# Changing a minibinder against a Burkholderia acetyltransferase

The target is a GNAT family N-acetyltransferase from Burkholderia.

Target sequence: MRVRMNKSAIVAAVDGWQCFKHDLLRARAQRSNGGWANYFLLHVGSDEAGLMVLDILDRPPCAVIREIYVLPDFRQGGLGDQLLSHAQTVAERRLLRTLKLEVRPLDASTSLEWLTQWYLKRGFREDPTRPAEMIKEFAGSTVS

Starting binder sequence: MPIIEINLPKNSKEEAEEKIEELIEEIGESFLAKLKFDNGDTYYFYYDPKNDKEYLSPFYLSPEEIELLR

The predicted pose of the binder on its target:
């Protein structure tokens, strides 16, 4: 398979939900407007392509993925994986041991089951205390 | 166990943390707080001084789920 590197995908922290120029991304970012939210813009060249919203909590210490979203026009190149990889990198740099999320469907069809499998393949497990919540623990990369 | 709703109009971590500490001192026993930000985004804070537990989550916590956390 040939990899076309014409425009690089970049994930960058932004100061808040107001920083998203694309209306759909800004509306999704605003839904997670809590005091613990951290916002990340995925862009391809000058185009906004997606977002991630990550809560950084300390009771107990963990990171919670509130949003991972890639605009439909940019879905096919592993950009969701790039956002997820970035969330883990941020969590590890903050010396956190845990990444959590709640699996929520993007639409009402089979996407919930597909998303659950997507996260399972990436090292998440269902949280036994909260069935809808998935958790990934980082082994050997964090000192508590 | 008290269940308390707190509005956080400044949408800031600092305001939320201050409110949490006030509740811990004022109530002196286990409680659940619903921390509501301006856009309706809600966090749930569970405090259990007997077991030295604090649990902050953006996901709803029912009384039954709190028992499982103990």
């Amino acid at each position: 398979m040939r990899v076309r590197m014409n425009k690089s995908a970049i994930v960058a922290a932004v100061d808040g939900w107001q920083c998203f120029k694309h209306d759909l991304l800004r509306a999704r970012a605003q839904r997670s407007n809590g005091g613990w939210a951290n916002y990340f813009l995925l862009h391809v060249g000058s185009d906004e392509a997606g977002l991630m919203v990550l809560d950084i909590l300390d009771r107990p210490p963990c990171a919670v993925i509130r949003e991972i979203y890639v605009l439909p026009d940019f879905r096919q190149g592993g950009l969701g994986d790039q956002l997820l990889s970035h969330a883990q990198t941020v969590a590890e740099r903050r010396l956190l041991r845990t990444l959590k999320l709640e699996v929520r469907p993007l639409d009402a069809s089979t996407s919930l089951e597909w998303l659950t499998q997507w996260y399972l393949k990436r090292g998440f497990r269902e949280d036994p205390t909260r069935p809808a919540e998935m958790i990934k623990e980082f082994a050997g990369s964090t000192v508590s | 166990m008290p269940i308390i709703e707190i509005n956080l109009p400044k949408n800031s971590k600092e305001e939320a943390e201050e409110k949490i500490e006030e509740l811990i001192e004022e109530i002196g026993e286990s409680f659940l707080a619903k921390l509501k930000f301006d856009n309706g985004d809600t966090y749930y804070f569970y405090y259990d001084p007997k077991n030295d537990k604090e649990y902050l989550s953006p996901f709803y916590l029912s009384p039954e789920e709190i028992e499982l956390l103990r």

All structures and effects on binding here are computed predictions, not measurements.

## Variant 1

What does N11L/E54G/F59W do to the starting binder?

Prediction: Affinity decreases, so the starting design stays. Glycine at binder strand position 54 cannot keep the salt bridge to target R59, a plausible cost. In a binder loop, W59 meets the same target residues as phenylalanine (V64, L101, E102 and E133), while position 11 remains peripheral.

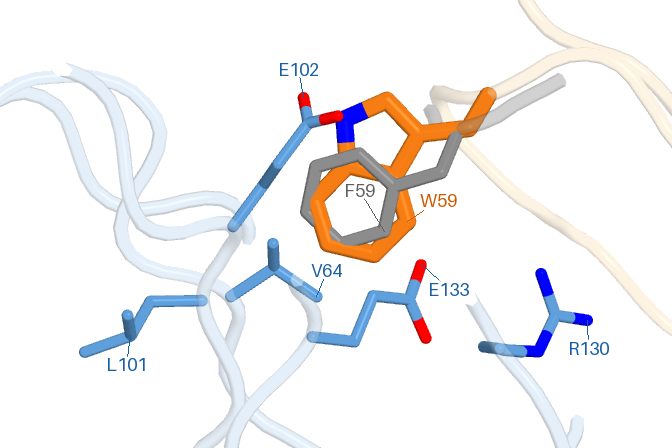
F59W beside target V64, L101, E102, R130 and E133, with the old side chain gray, the new one orange and target residues blue. The close-ups each come from a single predicted structure, whose polar contacts are dashed; the text counts only contacts that most of the models share.

## Variant 2

How does the starting binder respond to D41R/E65D?

Prediction: The modelled interaction gets stronger, and both changes are carried forward. Strand position 41 gives up a salt bridge to target R66 and a hydrogen bond to G34. Arginine instead lies against target R31, S32 and R66 and bonds backbone to backbone with N33, which may outweigh repulsion from target R66 and R104. Binder D65, in the second helix, preserves the salt bridge to target R130.

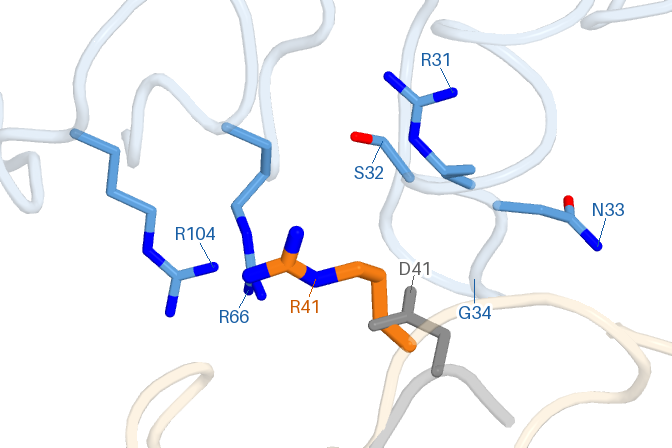
D41R with target R31, S32, N33, G34, R66 and R104.

## Variant 3

What happens when F37S/N39T/P58M is added?

Prediction: Affinity decreases sharply, and variant 2 remains the best design so far. Binder F37 covers target G34, G35 and W36 from a strand, and serine loses that contact, probably because it is too small. Loop residue M58 lacks proline's contact with target L57 and its backbone hydrogen bond to R66. Position 39 stays marginal.

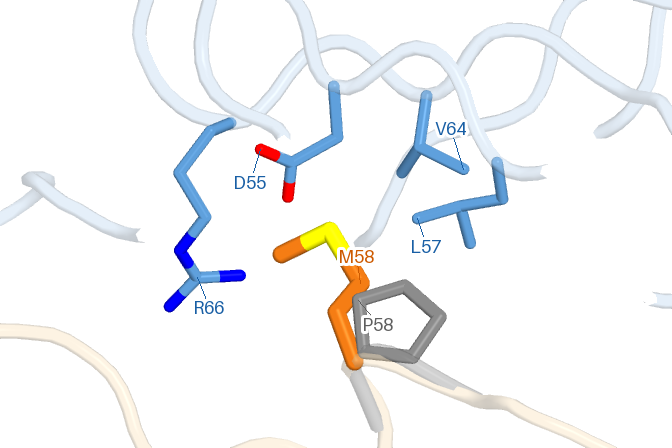
P58M with target D55, L57, V64 and R66.

## Variant 4

How does L61H/D65F compare with variant 2?

Prediction: The modelled interaction gets weaker. Binder loop residue H61 gains contact with target R130, but F65 only grazes that arginine and cannot form a salt bridge. Losing the charge pair may cost more than histidine adds.

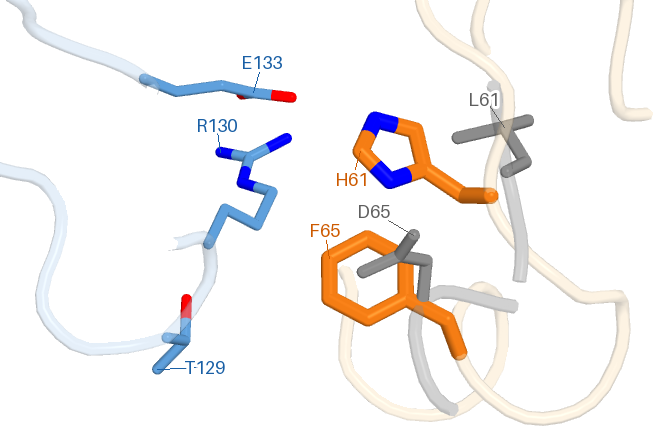
D65F and L61H with target T129, R130 and E133.

## Variant 5

What is the effect of E17I/L35Y/F59L on variant 2?

Prediction: There is a large decrease in affinity. Isoleucine in the binder's first helix removes a negative charge near target D58, but Y35 loses leucine's contact with target W36. Binder L59 no longer reaches target L101 or E102. Poorer coverage of these two patches is a likely cause.

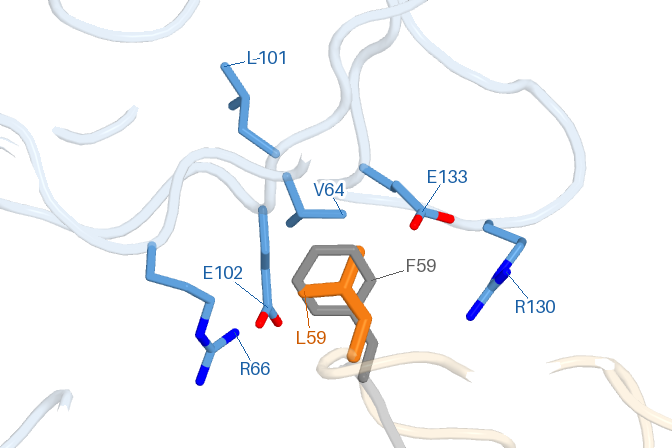
F59L with target V64, R66, L101, E102, R130 and E133.

## Variant 6

How does variant 2 fare with K13R/D38V?

Prediction: Affinity increases, making this the best design so far. In the binder's first helix, R13 keeps lysine's contacts with target G35 and W36 and adds a salt bridge to D58. Nearby, binder E17 pairs with target R59. Since loop position 38 only brushes target N33 before and after, arginine is the likelier contributor, though it is not tested alone.

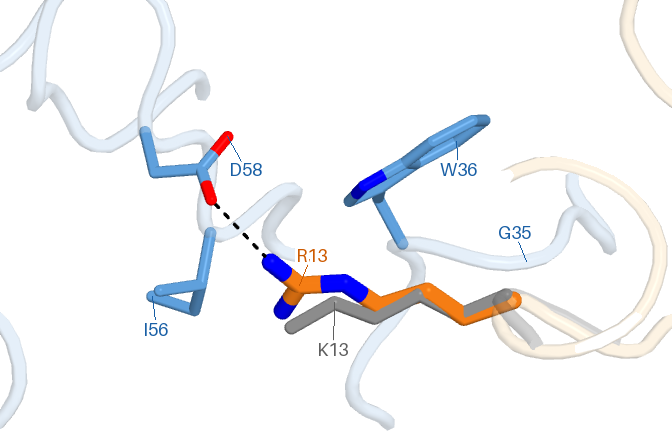
K13R with target G35, W36, I56 and D58.

## Variant 7

What does F37S/P58W/F59D do to variant 6?

Prediction: The modelled interaction gets much weaker. Binder W58 spreads onto target L101, E102 and E133, which F59 had covered, while D59 forms a salt bridge with target R130. These gains apparently cannot make up for removing both phenylalanines, with S37 again losing target W36.

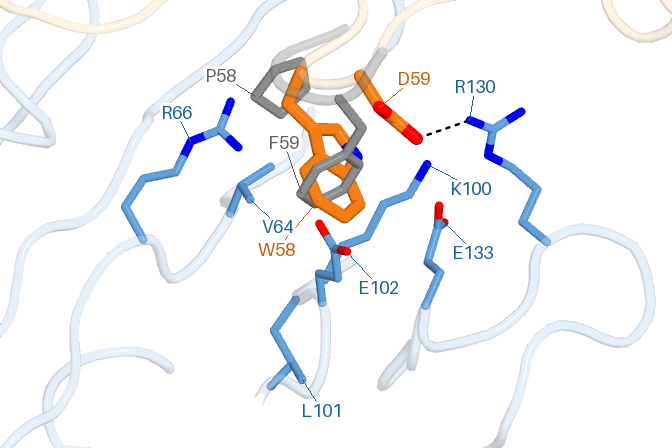
P58W and F59D with target V64, R66, L101, E102 and R130.

## Variant 8

What follows from L56F/P58N?

Prediction: Affinity decreases relative to variant 6. Binder strand residue F56 keeps the backbone bond to target R59 and touches more of the target, while N58 adds a hydrogen bond to target D55. However, binder L35 and F45 lose their contacts with target W36 and R59, respectively. The larger ring may be disturbing its neighbours.

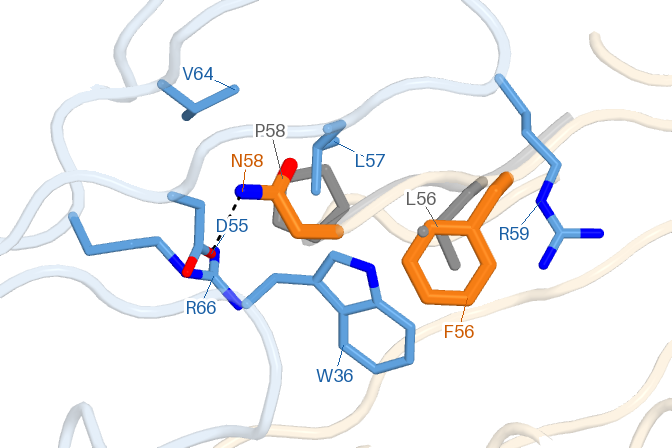
P58N and L56F with target W36, D55, L57, R59, V64 and R66.

## Variant 9

How does L56K/D65E affect variant 6?

Prediction: The modelled interaction becomes far weaker. Binder K56 gains a salt bridge to target D58, and E65 retains the one to R130, but binder E17 and F45 disengage from target R59. A positive charge may be poorly suited to this spot beside target W36 and R59.

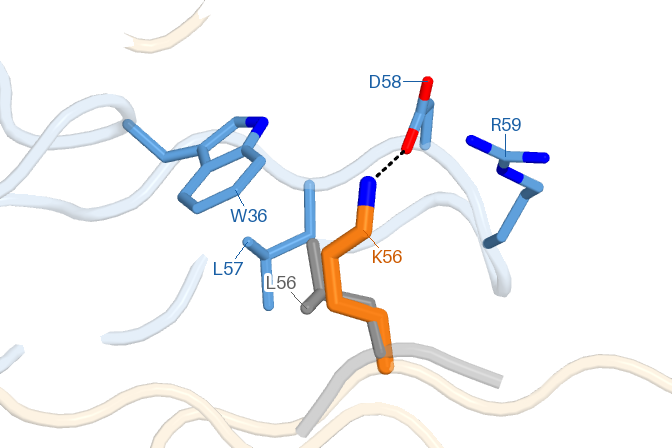
L56K with target W36, L57, D58 and R59.

## Variant 10

What happens with A16S/F37M/Y55N?

Prediction: Affinity decreases greatly, and the binder cannot be placed reliably. In variant 6, binder A16 and F37 both touch target W36, and strand residue Y55 rests against target P60. All three become more polar or lose a ring, but without a dependable structure the cause remains open.

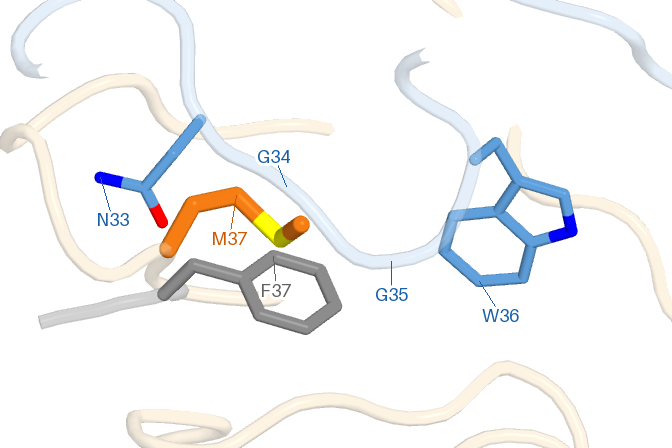
F37M laid onto the earlier design's pose, with target N33, G34, G35 and W36.

## Variant 11

How does R13F/N39E compare with variant 6?

Prediction: The modelled interaction gets weaker. Binder F13 still touches target W36 but loses G35 and the salt bridge to D58. Loop position 39 swaps a backbone hydrogen bond with target N33 for a bond to Q30. Position 13 seems to benefit from charge as well as bulk.

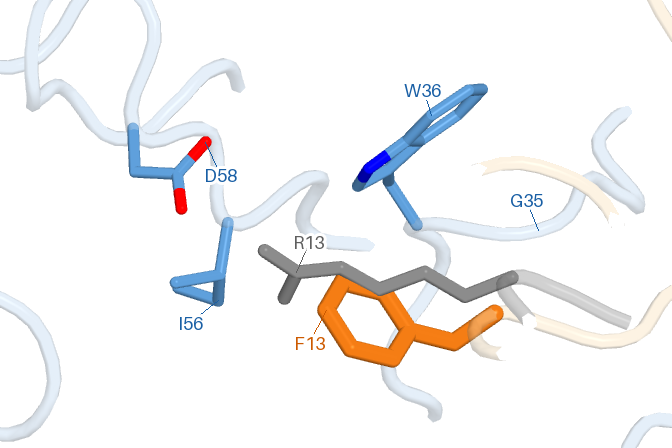
R13F with target G35, W36, I56 and D58.

## Variant 12

What is the effect of R41Q/E54P/F59Y?

Prediction: Affinity decreases, leaving variant 6 in place. Binder Q41 replaces repulsion from target R66 with a hydrogen bond but loses S32. Binder P54 cannot form the salt bridge to target R59. The binder's Y59 bonds to the target backbone at I65 and E102 while losing E133. The new hydrogen bonds apparently do not cover the losses.

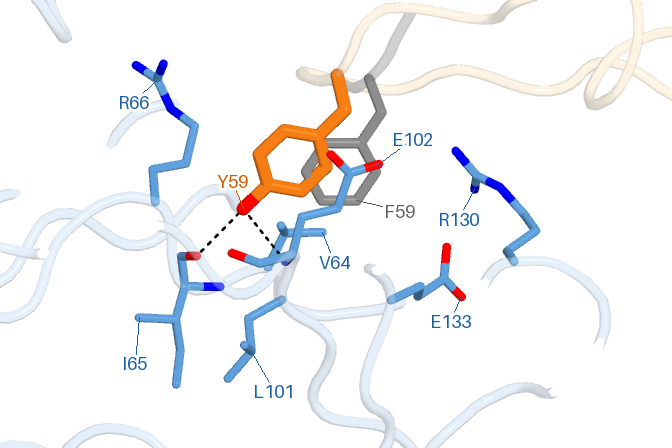
F59Y with target V64, I65, L101, E102 and E133.

## Variant 13

How does the binder respond to I20W/F37L/Y55P?

Prediction: The modelled interaction is much weaker than for variant 6, and the binding position is uncertain. Tryptophan adds bulk to the first helix near target W36 and R59, and leucine removes the ring over target G34, G35 and W36. Proline could also distort the strand that meets target R59 and P60. These possibilities cannot be separated.

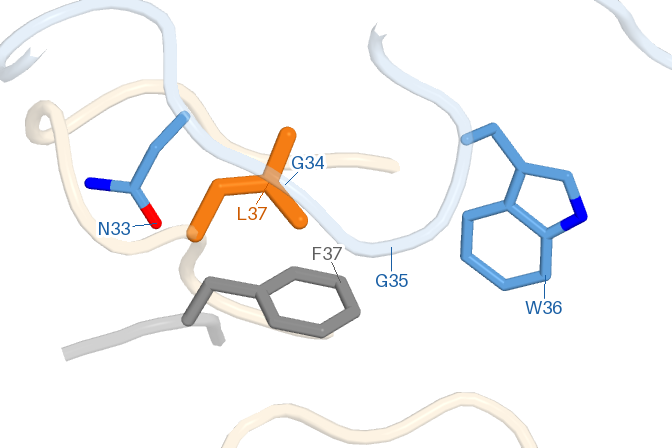
F37L laid onto the earlier design's pose, with target N33, G34, G35 and W36.

## Variant 14

What does P49Y/K50E/P58S do to variant 6?

Prediction: Affinity increases, and all three changes join the best design so far. Binder S58 adds a hydrogen bond to target D55 and keeps its contacts with V64 and R66, while binder Y43 and L56 take over contact with target L57. Asparagine made the same bond in variant 8, so serine's small size may matter too. Loop positions 49 and 50 stay off the target, though indirect effects are possible.

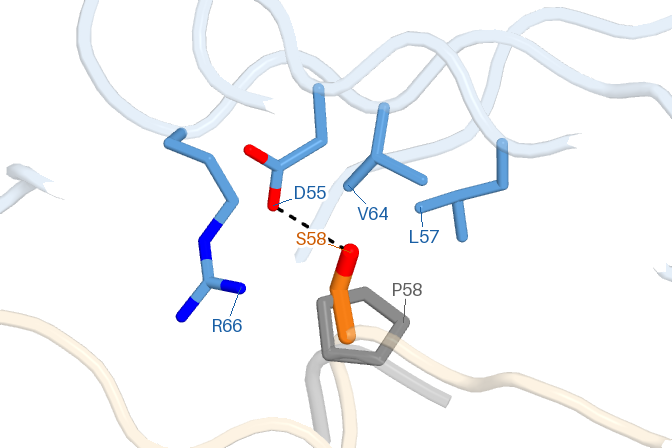
P58S with target D55, L57, V64 and R66.

## Variant 15

How does variant 14 fare with L35F/V38K/S58H?

Prediction: Affinity decreases steeply. Binder F35 loses target W36, K38 stays clear of the target, and H58 loses the hydrogen bonds to target D55 and R66. Next door, binder F59 slips off target V64 and L101, suggesting that histidine is too bulky for this loop.

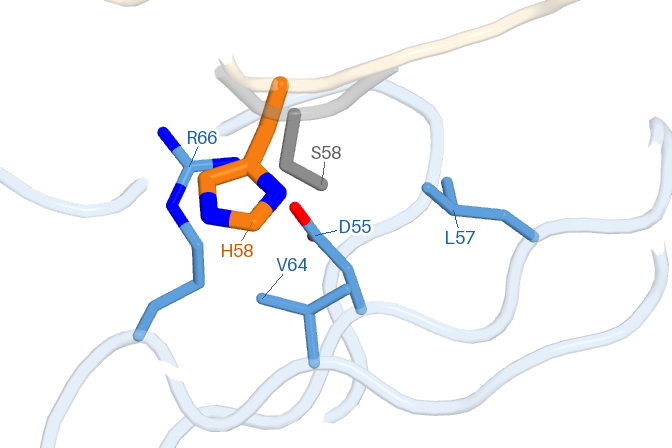
S58H with target D55, L57, V64 and R66.

## Variant 16

What follows from R13L/N39S?

Prediction: The modelled interaction gets far weaker than that of variant 14. Binder L13 still touches target G35 and W36 but cannot pair with D58. Binder S39 gains a hydrogen bond to the target N33 backbone, while binder R41 loses its own. As in variant 11, removing the charge at position 13 probably contributes.

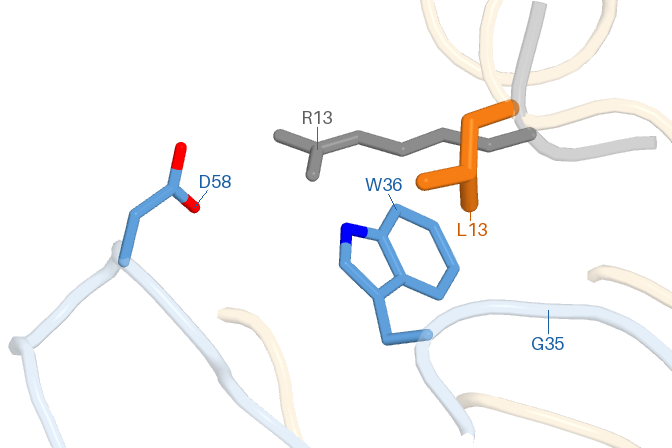
R13L with target G35, W36 and D58.

## Variant 17

How does I20M/E54R affect variant 14?

Prediction: Affinity decreases by a wide margin. Binder M20 reaches target W36, but R54 puts a positive side chain against target R59, where glutamate formed a salt bridge. Binder E17 also loses its bridge to that arginine, so the charge reversal is a likely cause.

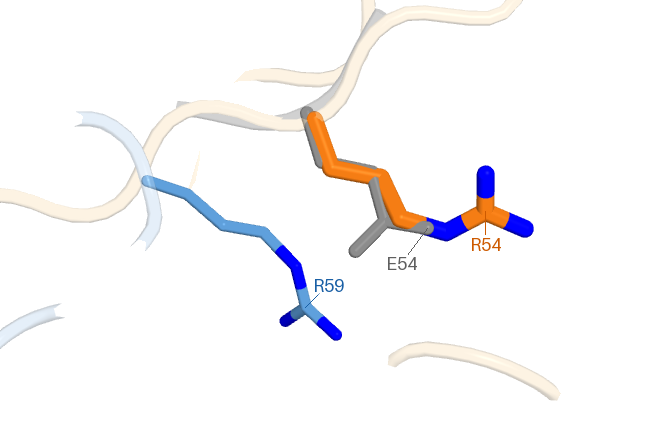
E54R with target R59.

## Variant 18

What happens with G40Q/Y55Q?

Prediction: The modelled interaction is much weaker, with no trustworthy placement of the binder. In variant 14, binder G40 only skims target Q30, R31 and N33, and Y55 skims R59, so contacts do not explain the result. Either residue may support the binder's own shape.

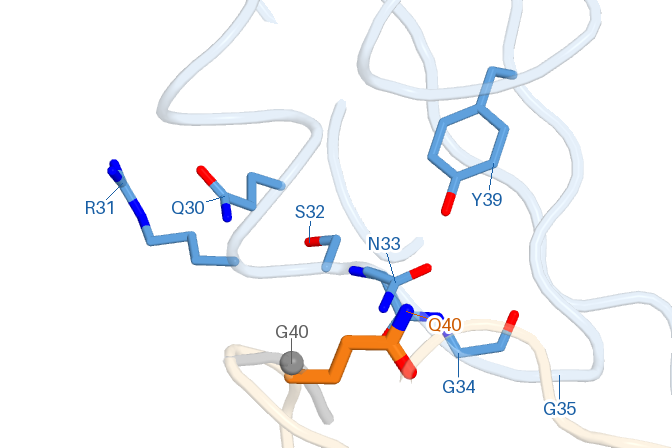
G40Q laid onto the earlier design's pose, with target Q30, R31, S32, N33 and G34.

## The final design

Variant 14 is the best overall, carrying K13R/D38V/D41R/P49Y/K50E/P58S/E65D. Its interface is modelled with confidence, and its predicted affinity is far higher than that of the starting binder.

Final binder sequence: MPIIEINLPKNSREEAEEKIEELIEEIGESFLAKLKFVNGRTYYFYYDYENDKEYLSSFYLSPEDIELLR

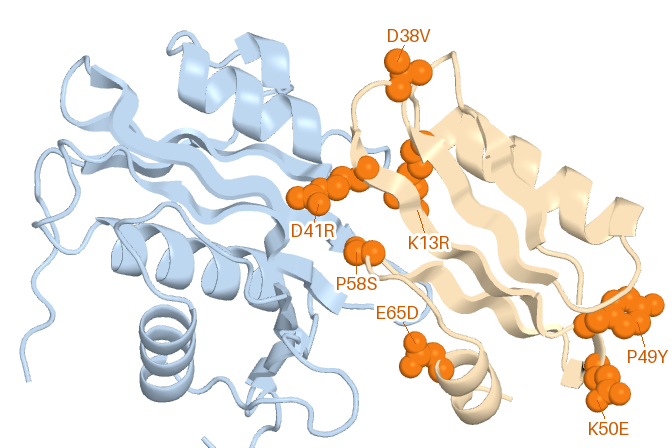
The whole final complex, with the target pale blue, the binder pale orange and side chains that differ from the start as orange spheres.

## What this target wants

Every variant combines changes, so these preferences are inferences. The predictions favor nonpolar cover for target W36 and the glycines before it, supplied by binder A16, L35, F37, Y43 and L56. They also favor binder F59 against target V64, L101, E102 and E133.

Around these patches, they favor matched charges: binder R13 with target D58, binder E17 and E54 with target R59, and binder D65 with target R130. Arginine suits binder position 41, reaching target S32 despite nearby positive charges. Small, polar serine suits binder position 58, joining Y43 in hydrogen bonding to target D55. Backbone bonds from binder R41, L56, S58 and Y60 to target N33, R59, R66 and R130, respectively, complete the interface.

The predictions argue against replacing binder F37 or F59, placing aromatic rings at 35, adding bulk at 58, removing the charge at 13 or 54, or putting lysine at 56. Binder Y55 also seems worth keeping, since every variant that replaces it loses a reliable binding position.